The target is a phosphotyrosine protein phosphatase I domain-containing protein from Clostridia.

Target sequence: MKRILFVCTGNTCRSSMAEALLRHLLDKEGLAGKFAISSAGTSAYPGMPASHNAVQALCDAGIDLSRHYSSCVDNASIDSADLILTMTASHKLHLLQLRPDAAFKTYTLTEYCEAAGKADIYDPFGGDLDIYINCRDEISKYIELLVKKLKEEGED

Starting nanobody, numbered sequentially along its chain: QVQLVESGGGLVQAGGSLRLSCAASGISFILSSMAWYRQDPGKQRALVARITTEILIYYDDSVKGRFTISRDNAKNTVHLQMNSLKPEDTAVYYCNAYDFRRRESYWGQGTQVTVSS

This is the structural model for those sequences.
Amino acid sequence: MKRILFVCTGNTCRSSMAEALLRHLLDKEGLAGKFAISSAGTSAYPGMPASHNAVQALCDAGIDLSRHYSSCVDNASIDSADLILTMTASHKLHLLQLRPDAAFKTYTLTEYCEAAGKADIYDPFGGDLDIYINCRDEISKYIELLVKKLKEEGED
Amino acid sequence: QVQLVESGGGLVQAGGSLRLSCAASGISFILSSMAWYRQDPGKQRALVARITTEILIYYDDSVKGRFTISRDNAKNTVHLQMNSLKPEDTAVYYCNAYDFRRRESYWGQGTQVTVSS
């Protein structure tokens, strides 16, 4: 069982969508039993629902995000994760300022998924539904690459 | 050096079918959202269908149930199967790619579809 933790700021937008999208694709690939997926925020209030536009964007893709509740990054979540994937370089920096010893398992999503990975995942906060849909789509493309990479590792 | 090359357009009778293809090179195809747009005579380009992933597919209401978009990531191609064609489907059809790695949009040269009654 490999434990993957997605991290953004509030855990109501980007990291919650990434968690749901990865879980969904792993289930479709018959890999759900090999991975445990979670998400958290560097500055989250625990117990907050995903944003309305994130829920709607995932609903349009047939994925139910309405049962998501935010979690704050803490020592237990960092220690239990085998891989930590942050939505941005700033999230990565923040996490490593708190826990420098986690550096060996902490990457931005884009840098983990490809050698030329440079981009932060765009922050949809404050935007309309179309902005959340674009964010969902960007995350989904990197999630496809992530699944491909995870499958290759499992074939060792 | 990005190239999007459309094919499969032509003249067809109403009720007929066509299959459009777009071969892409010079982009990060796996990190791209692929789409078909059409430009009606005298109008601006309008989105017909988009495919980002196998579960993230959009169709304009005017083509739902008649058109099917698909992609082949191994061949770097995107297709539009157009069934039950109507004269109002007559347009130049353009392949579009949005490359999430480069954050840039690219266009093909277009292929004419003409549906006669």
């Amino acid at each position: 069982m490999k434990r993957i933790l997605f991290v953004c700021t509030g855990n109501t937008c980007r990291s919650s969508m990434a968690e749901a999208l990865l879980r969904h694709l792993l289930d479709k690939e018959g890999l759900a039993g090999k991975f445990a997926i979670s998400s958290a925020g560097t500055s989250a209030y625990p117990g907050m629902p995903a944003s309305h536009n994130a829920v709607q964007a995932l609903c349009d893709a047939g994925i139910d995000l309405s049962r998501h509740y935010s979690s704050c990054v803490d020592n237990a979540s960092i220690d239990s994760a085998d891989l930590i994937l942050t939505m941005t370089a700033s999230h990565k920096l923040h996490l490593l300022q708190l826990r420098p010893d986690a550096a060996f398992k902490t990457y931005t999503l884009t840098e983990y998924c490809e050698a030329a990975g440079k981009a932060d995942i765009y922050d949809p906060f404050g935007g309309d539904l179309d902005i959340y849909i674009n964010c969902r789509d960007e995350i989904s493309k990197y999630i496809e690459l992530l699944v491909k990479k995870l499958k290759e590792e499992g074939e060792d | 050096q990005v190239q999007l090359v459309e094919s499969g357009g032509g003249l067809v009778q109403a009720g007929g079918s066509l299959r459009l293809s777009c071969a892409a090179s010079g982009i990060s195809f796996i990190l791209s959202s692929m789409a078909w747009y059409r430009q009606d005579p005298g109008k601006q380009r309008a989105l017909v269908a988009r495919i980002t992933t196998e579960i993230l597919i959009y169709y304009d209401d005017s083509v739902k149930g008649r058109f099917t978009i698909s992609r082949d990531n191994a061949k770097n191609t995107v297709h539009l199967q157009m069934n039950s064609l109507k004269p109002e489907d007559t347009a130049v059809y353009y392949c579009n790619a949005y490359d999430f790695r480069r954050r840039e949009s690219y266009w093909g040269q277009g292929t004419q579809v003409t549906v006669s009654s």

All structures and binding effects here are computed rather than measured, and may be mistaken.

## Mutant 1

What do I30->S, Y58->D and R101->G do to the starting binder? Its I30 touches target L145 and makes a backbone hydrogen bond to K141, its R101 forms a salt bridge with target E114, and its Y58 has no steady contact.

Result: The calculation strongly disfavors the mutant and finds no reliable pose. Losing a nonpolar contact and a charge pair may contribute.

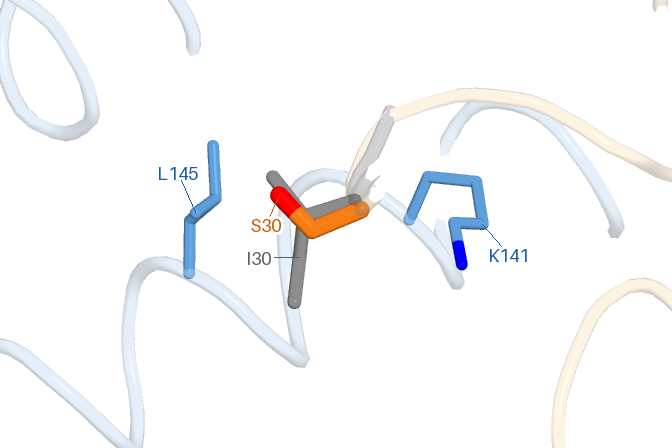
I30->S laid onto the earlier pose near target K141 and L145, with the old side chain gray, the new one orange and target residues blue. Dashes in these pictures mark polar contacts in a single prediction; some don't hold up in repeat predictions, and the text doesn't count them.

## Mutant 2

How do I30->Q, L31->H and R103->E fare? Binder I30 and L31 touch target K141 and L145, with L31 also reaching Y142. Binder R103 pairs with target E138 and hydrogen-bonds to the D120 backbone.

Result: This is a far poorer predicted binder, with no clear placement. Among other possible causes, glutamate could repel target E138.

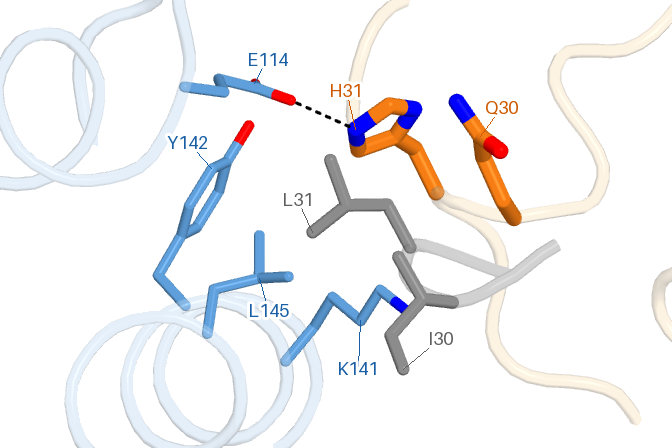
L31->H and I30->Q beside target E114, K141, Y142 and L145.

## Mutant 3

What about L56->F alone? This CDR2 leucine rests against target A61, R136 and D137.

Result: The modelled interaction gets stronger, making this the best design so far. F56 keeps target A61 and R136, leaves D137, and adds L21, D60 and S140, while binder I55 gains contact with A61. The larger ring probably fills the space between these helical residues more fully.

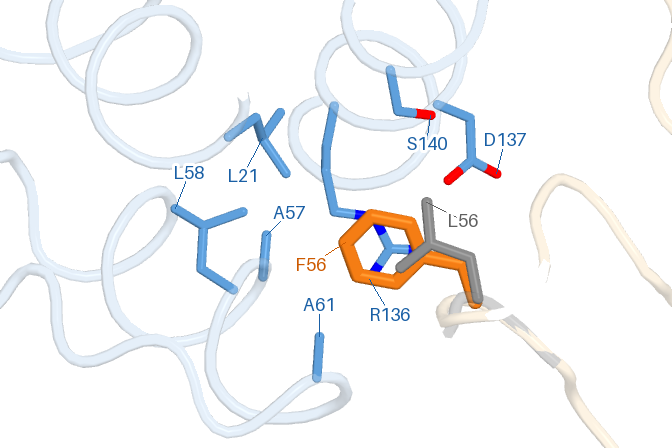
L56->F among target L21, A61, R136, D137 and S140.

## Mutant 4

What follows from F56->Y with R101->G? Binder F56 sits among target L21, A61 and S140, and binder R101 pairs with target E114.

Result: The pair is heavily disfavored by the calculation, and no dependable pose emerges. Burying a hydroxyl, losing the salt bridge, or both could be responsible.

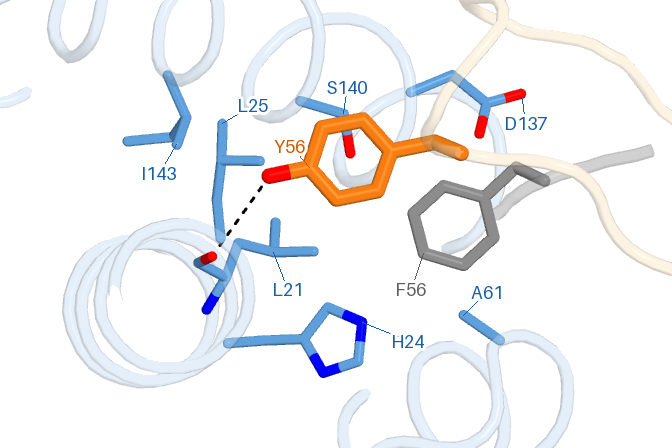
F56->Y near target L21, L25, A61 and S140.

## Mutant 5

How does the binder respond to I30->S, I55->V and Y98->F? Its I30 contacts target K141 and L145, its I55 touches target A61, and its Y98 in CDR3 has no lasting partner.

Result: The modelled interaction gets weaker, so only L56->F is carried forward. In a shifted pose, binder V55 meets target L25, F98 meets N134, and S33 hydrogen-bonds to D137. However, binder S30 only grazes target K141, L31 leaves Y142 and L145, and T52 loses its backbone hydrogen bond to K141. These losses may outweigh the gains.

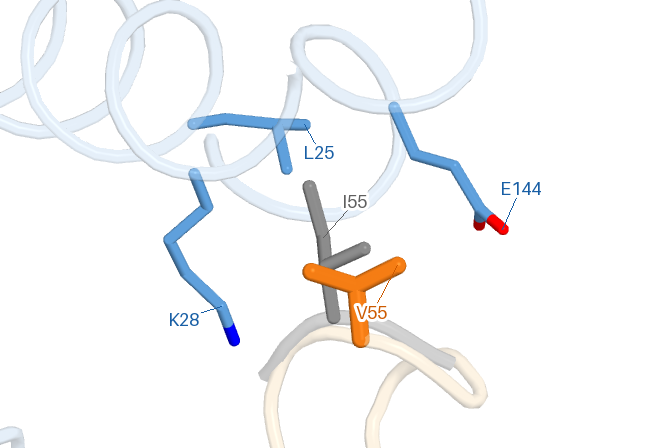
I55->V near target L25, K28 and E144, with the old binder laid onto the new pose.

## Mutant 6

What if I55->V and Y98->F come with T52->A instead? Binder T52, in CDR2, hydrogen-bonds to target D137 and, through its backbone, to K141.

Result: This is a better predicted binder, and all three substitutions are kept. The pose shifts, again bringing V55 to target L25 and F98 to N134. Binder A52 touches target D137, S33 hydrogen-bonds to it, and R50 reaches target I133, although binder I30 and L31 lose contacts. The smaller residue at 52 may suit this arrangement, but the mutant also differs from the previous one in retaining I30.

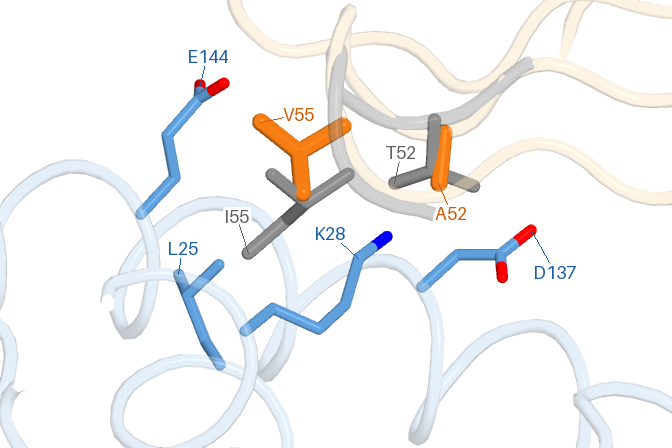
I55->V and T52->A near target L25, K28, D137 and E144, with the old binder laid onto the new pose.

## Mutant 7

What is the effect of Y58->H and R103->M? Binder Y58 now lies against target A61 and R136, while binder R103 hydrogen-bonds to the target's D120 backbone and touches Y122.

Result: The modelled interaction gets much weaker, leaving the pose uncertain. Methionine cannot reproduce arginine's hydrogen bond, and histidine may cover less surface than tyrosine.

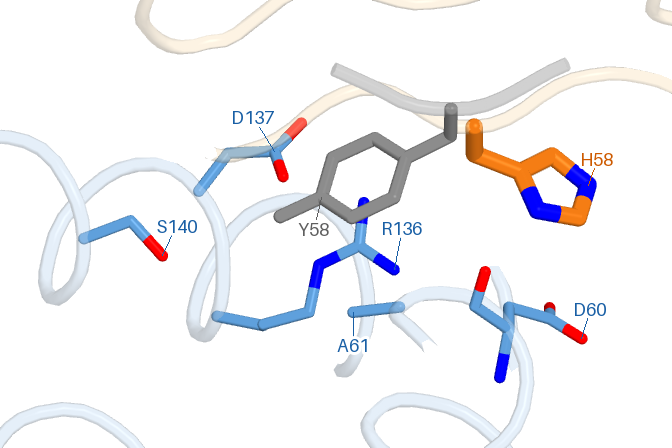
Y58->H beside target D60, A61 and R136.

## Mutant 8

And S33->Y, Y58->E and R103->H? Binder S33, in CDR1, hydrogen-bonds to target D137. Binder Y58 touches target A61 and R136, and R103 meets D120 and Y122.

Result: The calculation disfavors these by a wide margin and settles on no pose. Tyrosine may crowd target D137, glutamate removes a ring, and histidine lacks arginine's reach, but their effects cannot be separated.

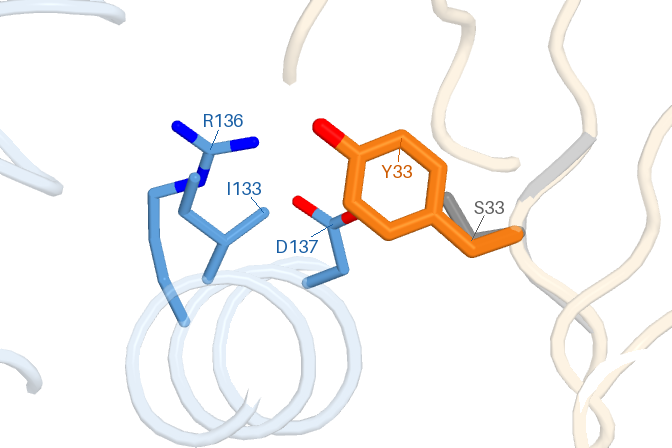
S33->Y laid onto the earlier pose near target I133, R136 and D137.

## Mutant 9

What does R50->P do by itself? This CDR2 arginine forms a salt bridge with target D137 and touches I133, while lying near the like-charged R136.

Result: A far poorer predicted binder emerges. P50 makes no steady contact, and new links from binder R101 to target A119, E138 and Y142 do not compensate. The lost salt bridge is a likely cause, though proline may also strain the backbone.

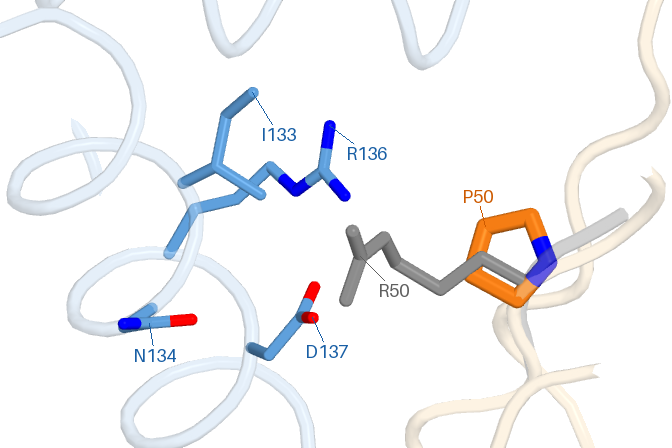
R50->P near target I133, N134, R136 and D137.

## Mutant 10

How do I30->S and A52->V compare with the best design so far? Binder I30 now only brushes target K141, and binder A52 touches target D137.

Result: The calculation favors the pair, and both are carried forward. S30 and V52 keep the same partners, binder L31 regains target K141, and binder R50 leaves target I133. Valine may fit more snugly, and position 30 has little left to lose, but the contacts offer no firm explanation.

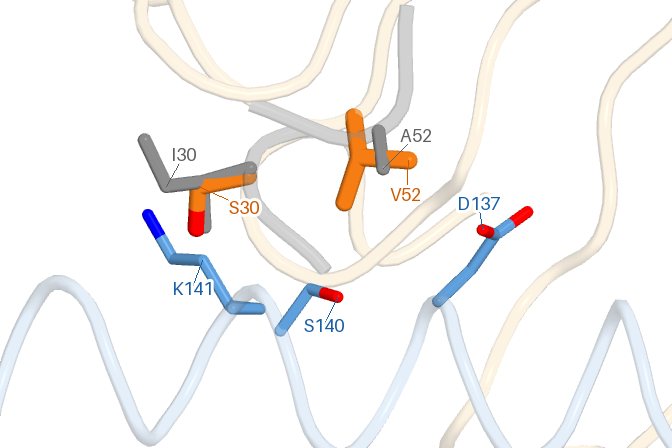
A52->V and I30->S near target D137, S140 and K141.

## Mutant 11

What happens with F56->N, F100->N and R103->V? Binder F56 touches target L21, L25 and S140. In CDR3, F100 lies across target D137, E138 and K141, and R103 engages D120 and Y122.

Result: The mutant is strongly disfavored by the calculation and cannot be placed reliably. Small polar asparagines probably cannot replace the rings, and valine's side chain offers no hydrogen bond.

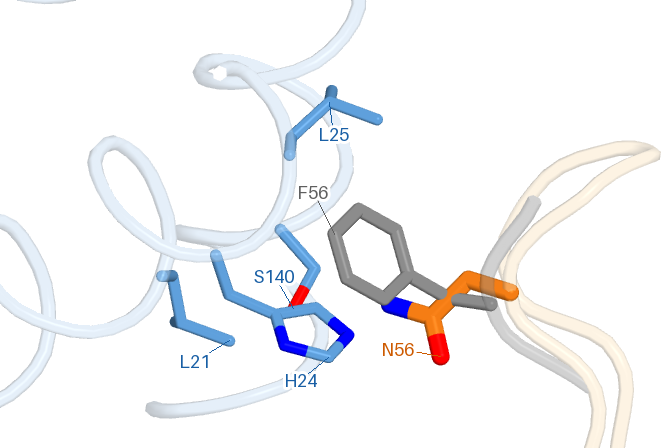
F56->N laid onto the earlier pose near target L21, H24, L25 and S140.

## Mutant 12

Where do E54->K, F100->N and R101->L lead? Binder E54 skims target E144, F100 covers target D137, E138 and K141, and R101 now lacks a steady partner.

Result: The modelled interaction becomes far weaker, with no trustworthy pose. Losing F100 is the natural suspect given its contacts, but that substitution is not tested alone.

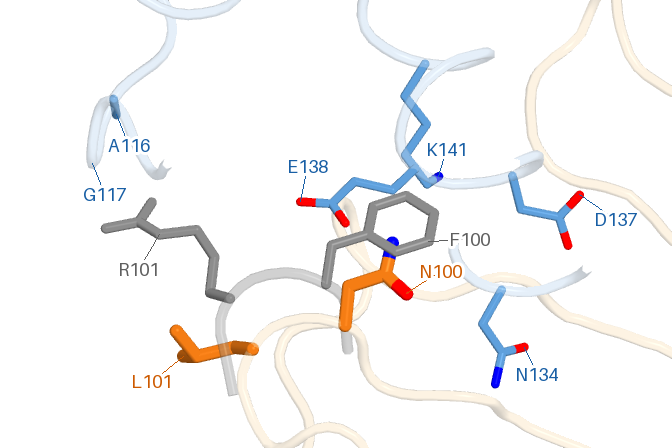
F100->N and R101->L near target A116, D137, E138 and K141.

## Mutant 13

What of F56->H with R101->L? Binder F56 rests on target L21, L25 and S140, while binder R101 has no regular contact.

Result: This is a much poorer predicted binder, and its pose is unresolved. Histidine is aromatic but may be too polar for the target's leucines. A cost from R101->L remains possible.

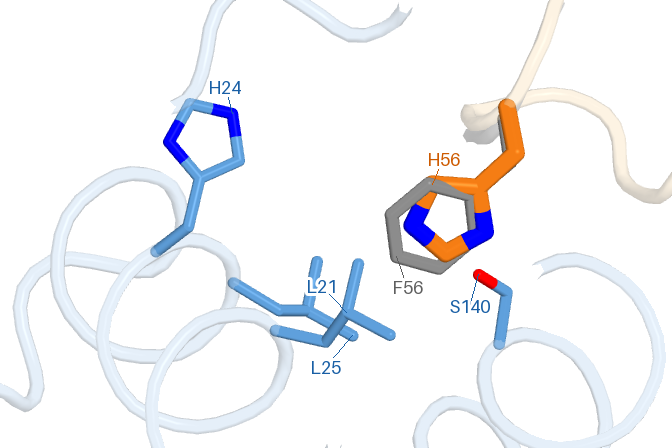
F56->H beside target L21, H24, L25 and S140.

## Mutant 14

How do F100->L and R103->G, both in CDR3, play out? The ring contacts target D137, E138 and K141, and the arginine reaches the target loop at D120 and Y122.

Result: The calculation sharply disfavors the pair and yields no convincing pose. Leucine lacks the flat ring, while glycine removes the side chain that reaches the loop and may loosen CDR3.

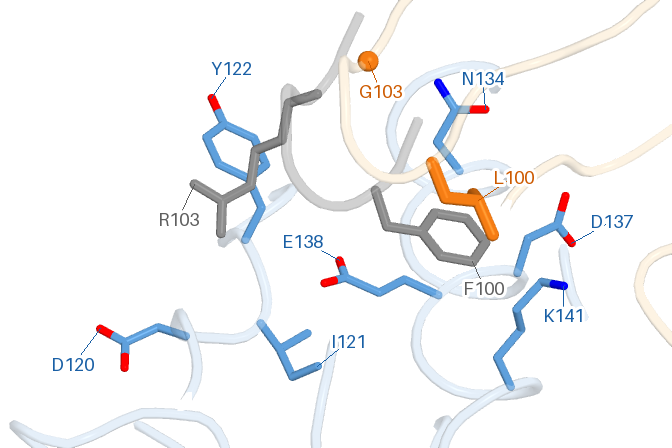
F100->L and R103->G near target D120, Y122, D137, E138 and K141.

## Mutant 15

What changes with L31->R, Y58->R and F98->Y? Binder L31 touches target K141, Y58 lies on target D60, A61 and R136, and F98 meets target N134.

Result: The modelled interaction gets much weaker. R58 gains a salt bridge with target D60 and a hydrogen bond to its backbone, but loses the ring's packing. R31 brings positive charge beside target K141, and Y98 still touches N134. Repulsion and lost packing plausibly outweigh the new bonds.

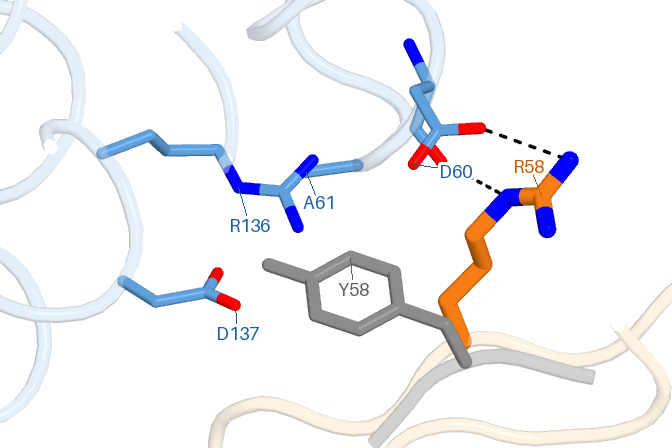
Y58->R beside target D60, A61, R136 and D137.

## Mutant 16

What comes of L31->V, V55->I and F56->L? Binder L31 touches target K141, V55 touches target L25, and F56 meets target L21, L25 and S140.

Result: Although all three stay nonpolar, this is a far poorer predicted binder with no reliable pose. Shape probably matters, consistent with the earlier preference for phenylalanine over leucine at 56.

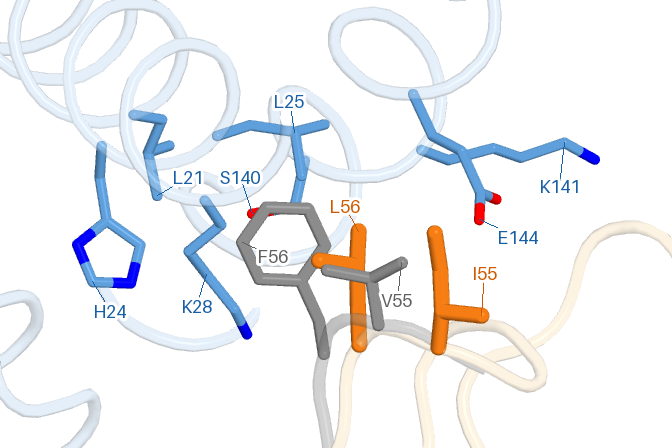
F56->L and V55->I near target L21, L25, K28 and S140.

## What does this target want from a binder?

Mutant 10 is the best design overall, a far better predicted binder than the start, with a confidently modelled interface. It carries I30->S, T52->V, I55->V, L56->F and Y98->F.

Its sequence: QVQLVESGGGLVQAGGSLRLSCAASGISFSLSSMAWYRQDPGKQRALVARIVTEVFIYYDDSVKGRFTISRDNAKNTVHLQMNSLKPEDTAVYYCNAFDFRRRESYWGQGTQVTVSS

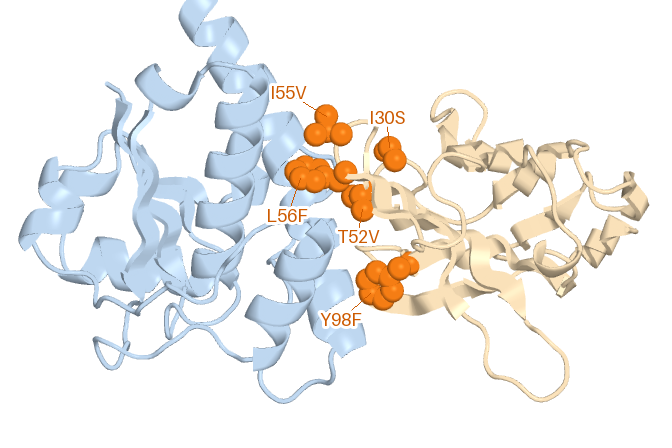
The whole final complex, with the target pale blue, the binder pale orange and side chains that differ from the start as orange spheres.

The predictions favor aromatic rings against the target's helices. The clearest case is binder F56, on target L21, L25 and S140. Binder Y58 covers target D60, A61 and R136, and binder F100 covers target D137, E138 and K141, though their support comes only from combined substitutions. The same caution applies to the nonpolar binder residues L31, V52, V55 and F98, on target K141, D137, L25 and N134 respectively.

They also favor polar partners for target D137, namely arginine at binder 50 and a small serine at 33, along with an arginine at binder 103 that reaches the target's D120 backbone.

The calculation argues against proline at binder 50. It also disfavors combinations that make binder 56 smaller or more polar, remove the ring of Y58 or F100, replace R103, or put positive charge beside target K141.